# Editing a minibinder against 30S ribosomal protein S23

A methionine, with its flexible, oily side chain, sat in the middle of a helical site on 30S ribosomal protein S23, with charged residues around it. The starting design was a 71-residue minibinder that met this surface with three helices and a loop.

Target sequence: MAQLRFKDLDVWKVSMDLVVKVYEITREFPKSEQFGLASQLQRSAVSIPSNIAEGSGRGTRIDFAHFLDQARGSLLEVITQLEISRSLNYGDSDKIKAIQLEYEILGMRINALIKTIKDSKRIERSDLED

Starting binder sequence: MSKYGLTPEQEKELRQAIQDLIKAKEKNGEGDKEALQDALEDFIDEMVFIPEENEEIIKDVFNEVLEERNQ

Predicted starting complex, target first:
């Protein structure tokens, strides 16, 4: 069993918990944002565990790292959209700041995982370098 | 219950994230204190936005972890 598979499950589990928190906080948004910012936040949050799961199902570590990069892109979207929400005074500001911290922590873990995969000597050189 | 105002779960996750960062750098031979501080600053620079309070918490816990490793 590879250590990376164990860590992959942890980042997926944390990202799933955060989806729930995003859905909870967006219920506090104005009704006019139901199909706007709230919907965008929810989709961006869901995309994170979706990309982790897709990458974990691929056959190579290079493919996995690619999907982790996509998850990180969605994570940055969520952080930005949460900051927009705070600027507009949507939802409880302290709760949103705490959710942002949890996403920042998840981002650190995803970055470390990508670096480990890309710098691993076992897969550092793909058979298809070109 | 955390001295940083974090729930136990939040502190556990932050400490785990810091350990992951350290392990990734150590595998590249970049585990000295200066390299680890640079890695944290690179992460902070890569984020679109980190509220000042959150950045302080991350830096404080990071330094605590480094001190624990040097005992």

Nothing was tested at the bench, so all the structures and binding outcomes here are computed predictions. Each trial edited the working design, meaning the best one so far, and was compared with it. Residues belong to the binder unless marked as the target's.

## The central patch and its neighbors

Trial 1 combined F43N in helix 2 with M47F in the following loop. F43 had rested against target G107 and M108, and M47 against target L76. Computed binding went up, and both edits were kept.

N43 stayed against target M108 and added a hydrogen bond to target N111. The F47 ring spread across target L76, I79, E104, G107 and M108. Glycine has no side chain and leaves a hollow on a helix, which a flat ring can cover. Moving the aromatic group probably filled that area better while giving the target asparagine a polar partner, though neither edit was tested alone.

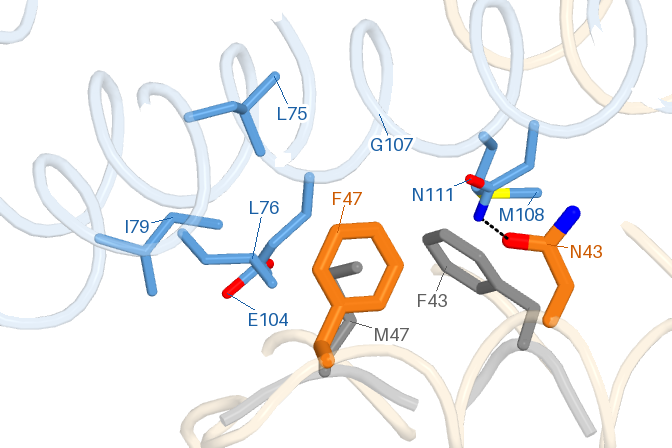
M47F and F43N near target L76, I79, E104, G107, M108 and N111, with old side chains in gray, new ones in orange and target residues in blue. Throughout, dashed lines are the polar contacts of just the one model drawn; only those that persist from model to model count as bonds in the text.

Trial 2 made A17Y in helix 1, E46T in helix 2 and I50M in the loop. A17 had touched target M108 and R109, E46 had formed a salt bridge with target R72 and touched target N111, and I50 had met target E104. The combination was computed to be strongly unfavorable and was dropped.

Y17 and M50 kept the same neighbors, while T46 hydrogen-bonded to target N111 but gave up the salt bridge. Hydrogen bonds from Q10 to target E102 and from N28 to target D119 also disappeared. The lost charge pair or crowding by the tyrosine could have been responsible.

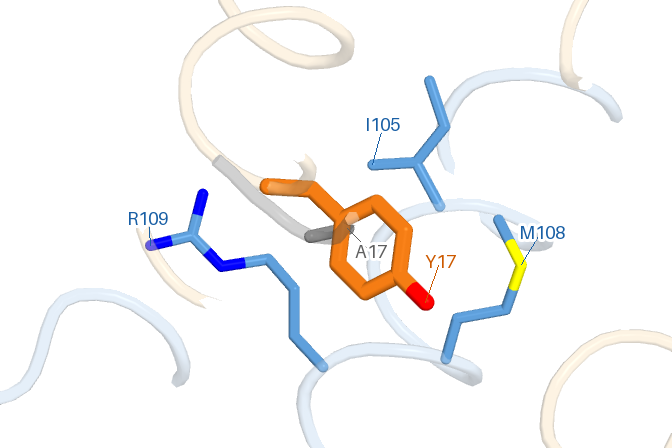
A17Y beside target I105, M108 and R109.

## Helix 3 and the end of helix 1

Trial 3 brought together N28A in helix 1, D32T in a loop and N54H in helix 3. N28 had hydrogen-bonded to target D119, D32 had no lasting contact, and N54 had lain against target L101 and E104, hydrogen-bonding to the latter. This version was predicted to bind more tightly and became the working design.

H54 kept those contacts, reached target Q100 and hydrogen-bonded to the backbone of target K97. A28 only grazed the target and T32 made no steady contact, but nearby E30 gained a salt bridge with target K115. Histidine may have helped by offering a broader face while still making hydrogen bonds.

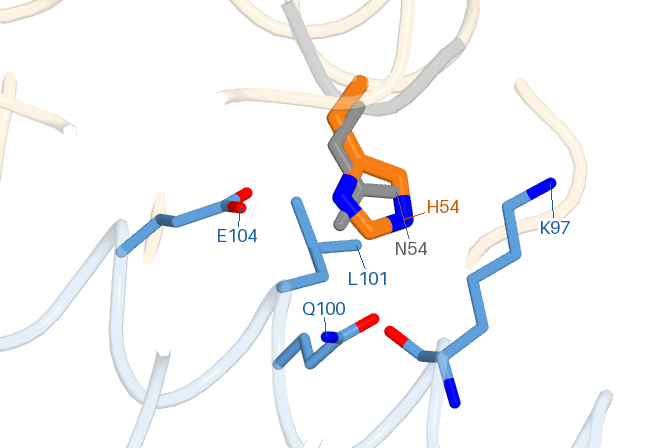
N54H among target K97, Q100, L101 and E104.

Trial 4 applied H54N alone, removing the ring that had contacted target K97, Q100, L101 and E104. Computed binding went down sharply, so H54 stayed.

Asparagine still hydrogen-bonded to target E104 and the target K97 backbone, but no longer packed against target Q100 or E104. Since the hydrogen bonds survived, the histidine's advantage probably lay in the surface its ring covered.

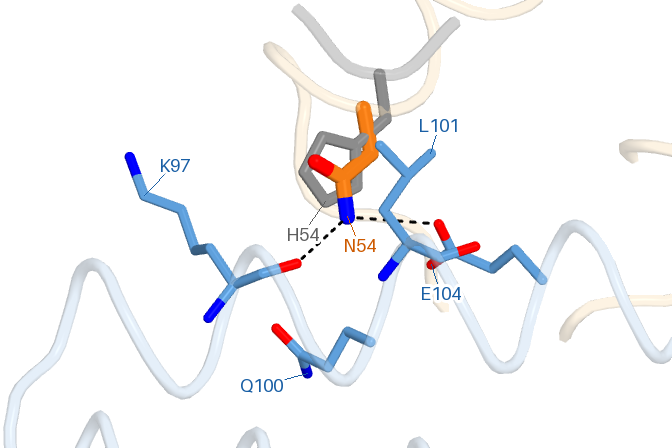
H54N with target K97, Q100, L101 and E104.

## Along helices 1 and 2

Trial 5 paired L14V and K27Y, both in helix 1. L14 had leaned on target I105, while K27 had no regular partner. The pair was predicted to bind much more weakly and was discarded.

V14 still met target I105, and Y27 only brushed target T116 and I123. The shorter valine may have fitted less snugly, and it is a poorer helix former than leucine, but the contacts did not explain so large a drop.

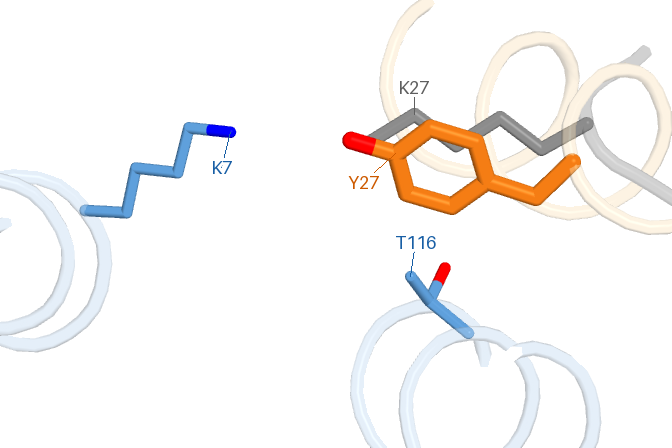
K27Y near target K7 and T116.

Trial 6 made L40I in helix 2 and I50N in the loop. L40 had been in marginal contact with target M108, and I50 with target E104. Computed binding was essentially unchanged, and neither edit was adopted.

I40 settled against target M108, while N50 skimmed target E83, R86, Q100 and E104. Both positions may have been tolerant, or their effects may have canceled.

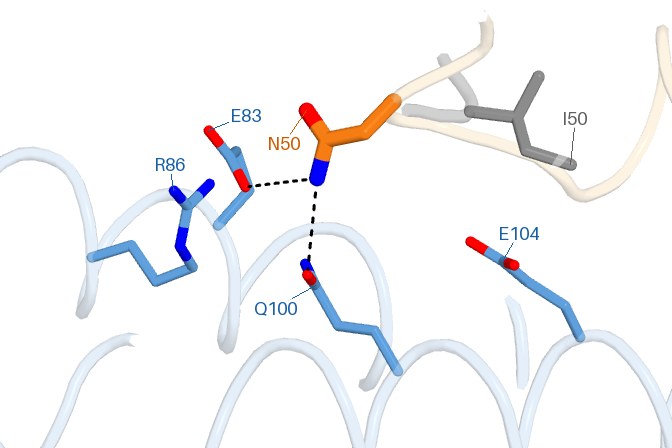
I50N near target E83, R86, Q100 and E104.

Trial 7 was the single edit K25Q in helix 1. K25 had lain against target K115, putting two positive charges close together. The edit was computed to be favorable and was carried forward.

Q25 kept the contact with target K115 without the charge. Relief of repulsion was the likeliest reason, since glutamine is neutral yet retains much of lysine's reach.

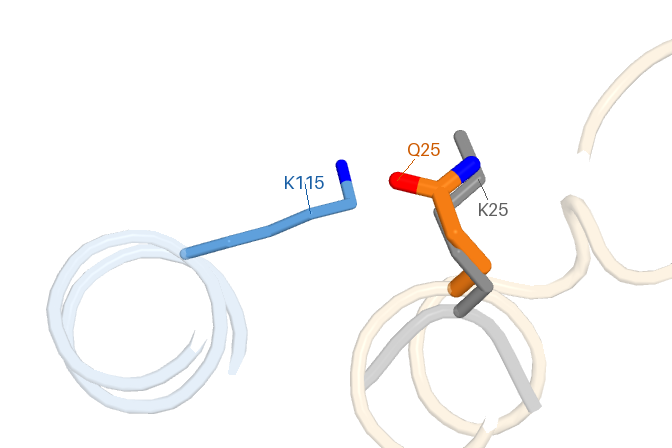
K25Q next to target K115.

## Around the target's M108 and K97

Trial 8 combined N43L, F47M and H54N. N43 had touched target M108 and hydrogen-bonded to target N111. F47 had covered target L76, I79, E104 and G107, and H54 had met target Q100, L101 and E104. Computed binding fell steeply, and the working design stood.

L43 touched target M108 and N111 without a hydrogen bond, M47 lacked the contacts with target L76 and I79, and N54 lost target Q100. E46 also lost its bonds to target R72 and N111. Because H54N had been very costly alone, the part played by the other two edits could not be separated out.

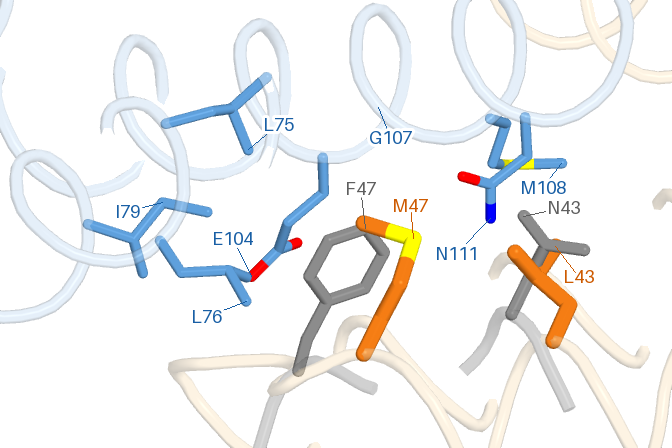
F47M and N43L near target L76, I79, E104, G107, M108 and N111.

Trial 9 made A17L in helix 1 and E53Q in helix 3. A17 had nestled against target M108 and R109, and E53 had formed a salt bridge with target K97. The result was predicted to bind far more weakly and was set aside.

L17 met target I105 instead, Q16 came off target R109, and Q53 scarcely reached target K97. F47 gained contacts, including target R72 and L75, suggesting that the binder had shifted. As with tyrosine, a larger residue at position 17 may have been hard to accommodate, though this trial also removed a salt bridge.

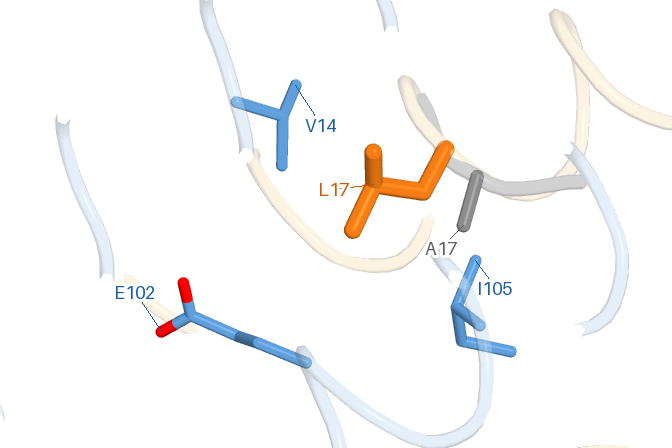
A17L near target V14, E102 and I105, with the old binder overlaid on the new pose.

## The rim near the target's D119

Trial 10 tested A28W at the end of helix 1, where alanine had rested against target D119. Computed binding went down, and alanine was retained.

W28 touched target D119 and S120, but target K115 lost both its contact with Q25 and its salt bridge with E30. The bulky ring probably disturbed neighboring interactions worth more than the surface it added.

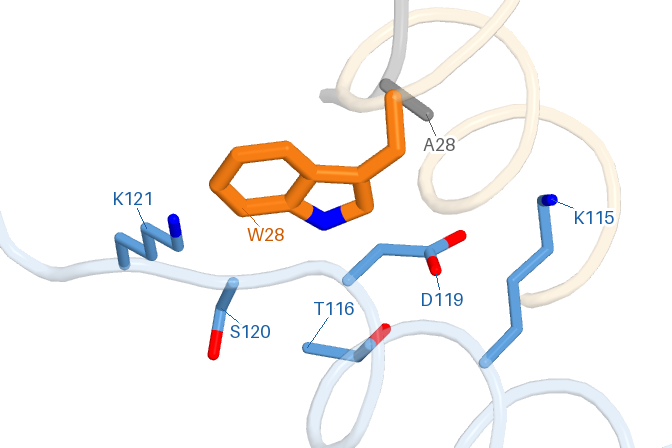
A28W beside target K115, T116, D119 and S120.

Trial 11 joined L6Y, in the loop before helix 1, with A28Q. L6 had only grazed target L101, and A28 had sat against target D119. Together they were computed to be highly unfavorable, and neither was kept.

Y6 lay against target L101, and Q28 touched target D119 and hydrogen-bonded to target K115. Elsewhere, E46 lost target L76, F47 lost target I79 and P51 lost target K97. Larger residues at both ends of helix 1 may have eased the binder away from those contacts.

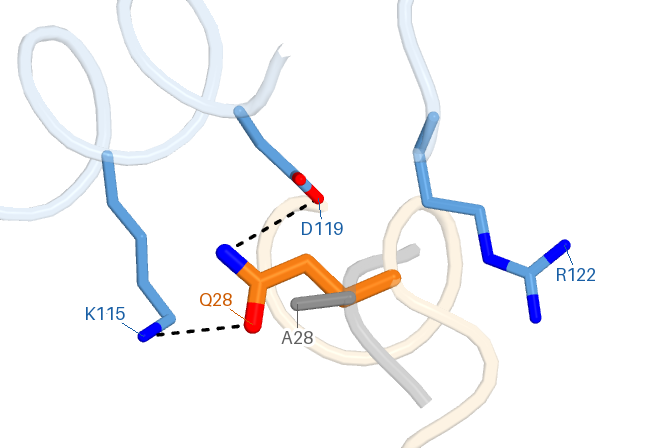
A28Q with target K115, D119 and R122.

## Helix 1 facing the target's R109 and T116

Trial 12 made E13D in helix 1 and F49N in the loop after helix 2. E13 had formed a salt bridge with target R109, while F49 had lightly touched target E83 and Q100. Computed binding stayed about level, and the working design was unchanged.

The shorter D13 lost the salt bridge and only skimmed target V14, I105 and R109. N49 remained as peripheral as the ring had been. Apparently neither that salt bridge nor that ring was essential.

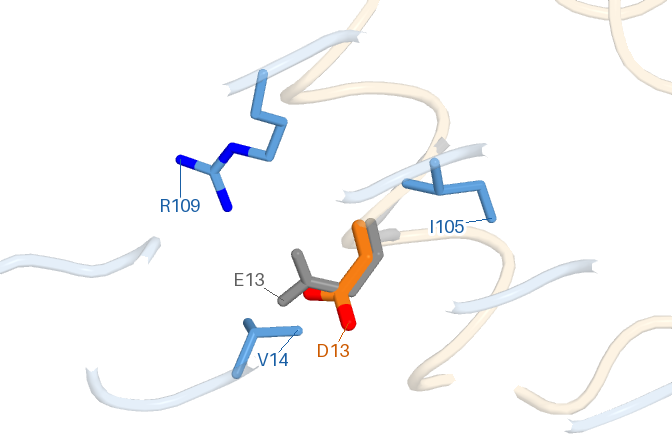
E13D near target V14, I105 and R109.

Trial 13 tried K27A, trimming a lysine that had just reached target T116. The edit was computed to be roughly neutral and was not adopted. A27 had no persistent target contact, so the lysine had probably contributed little.

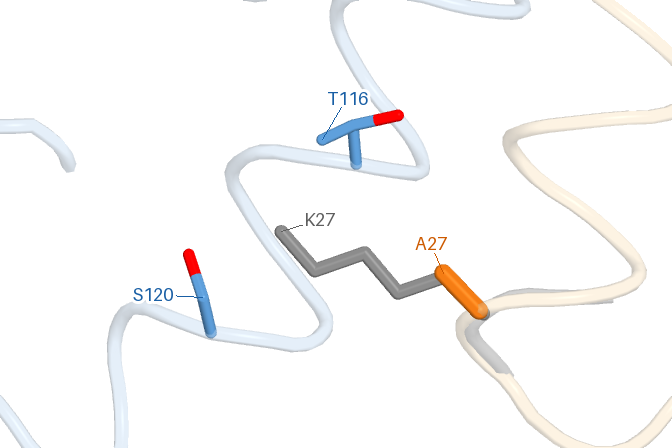
K27A near target T116 and S120.

Trial 14 paired I18F with A24H in helix 1. I18 had brushed target M108, and A24 had fitted against target A112 and K115. Computed binding dropped a long way, and both edits were discarded.

F18 pressed against target M108, while A17 lost its own contact there. H24 met target T116 instead of alanine's partners, and both Q25 and E30 came away from target K115. This face of the helix probably lay too close to the target for added rings, although either edit could have dominated.

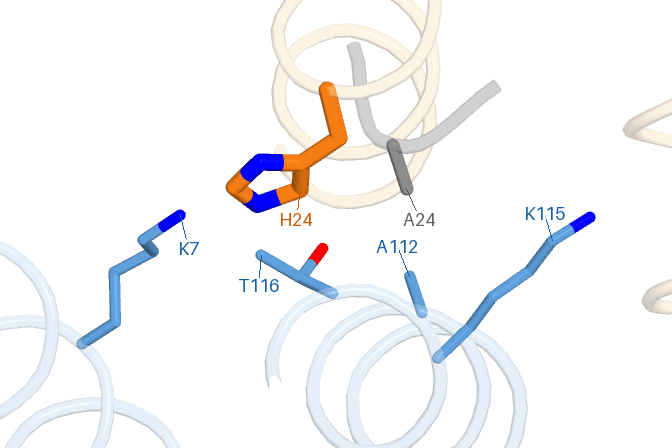
A24H among target K7, A112, K115 and T116.

Trial 15 used E13Q alone, removing the charge that had paired with target R109. The variant was predicted to bind about as tightly as before, so E13 remained.

Q13 hydrogen-bonded to target R109 and touched target V14. Together with the aspartate trial, this suggested that position 13 did not depend on a salt bridge.

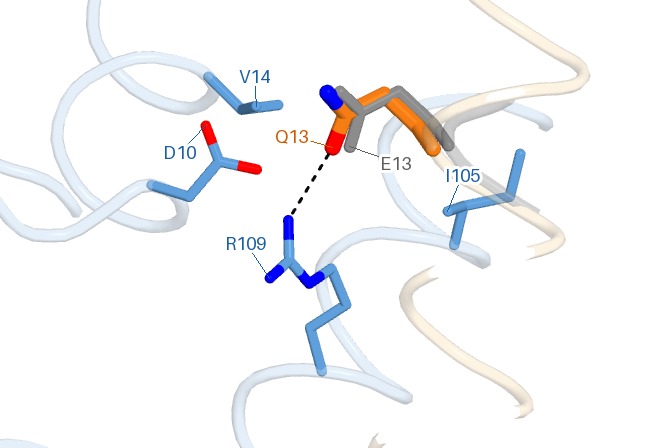
E13Q beside target D10, V14, I105 and R109.

Trial 16 combined L6I, E13Q and K27A. L6 had made glancing contact with target L101, as had K27 with target T116, while E13 had paired with target R109. Computed binding hardly moved, and none of the edits was kept.

I6 rested on target L101, Q13 again hydrogen-bonded to target R109, and A27 grazed target D119. The outcome matched the neutral single edits at positions 13 and 27, and suggested that isoleucine could stand in for leucine at position 6.

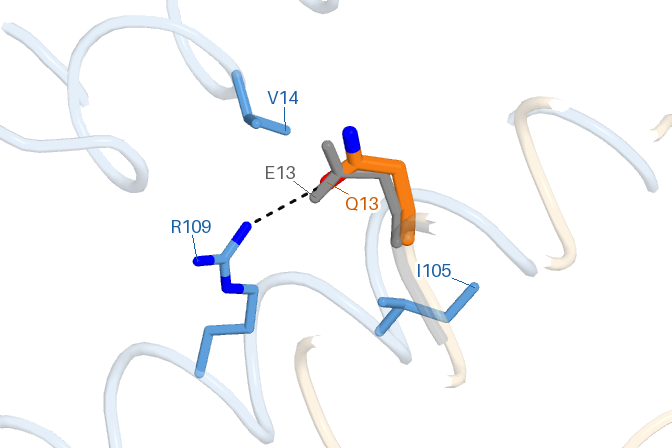
E13Q with target V14, I105 and R109.

## The whole interface

The best design overall came from trial 7 and carried K25Q, N28A, D32T, F43N, M47F and N54H. It was predicted to bind much more tightly than the starting design, with a confidently modeled interface.

Final binder sequence: MSKYGLTPEQEKELRQAIQDLIKAQEKAGEGTKEALQDALEDNIDEFVFIPEEHEEIIKDVFNEVLEERNQ

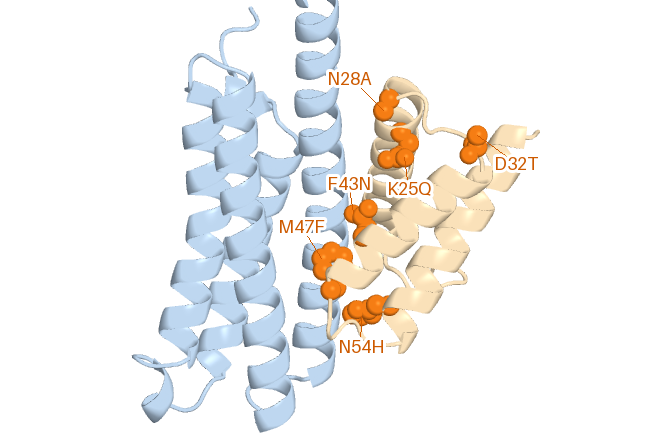
The final complex, with the target in pale blue, the binder in pale orange and side chains that differ from the start as orange spheres.

The clearest preferences in the predictions came from single edits. They favored histidine over asparagine at binder position 54, where the ring covered target Q100, L101 and E104 while hydrogen-bonding. They also favored neutral glutamine over lysine at position 25, opposite target K115. At the center, they favored a pairing: an aromatic at 47 over target L76, I79 and G107, with an amide at 43 bonded to target N111.

Less directly, the predictions favored small residues at binder positions 17, 24 and 28, leucine at 14 against target I105, and glutamates at 46 and 53 facing target R72 and K97. Most of that evidence came from combined edits. Positions 13, 40, 49 and 50 accepted some substitutions with little computed change, and position 27 accepted alanine.

The predictions argued against a positive charge beside target K115, against giving up the ring at binder position 54, and against bulky additions where helix 1 lay close to the target, even when they made new contacts.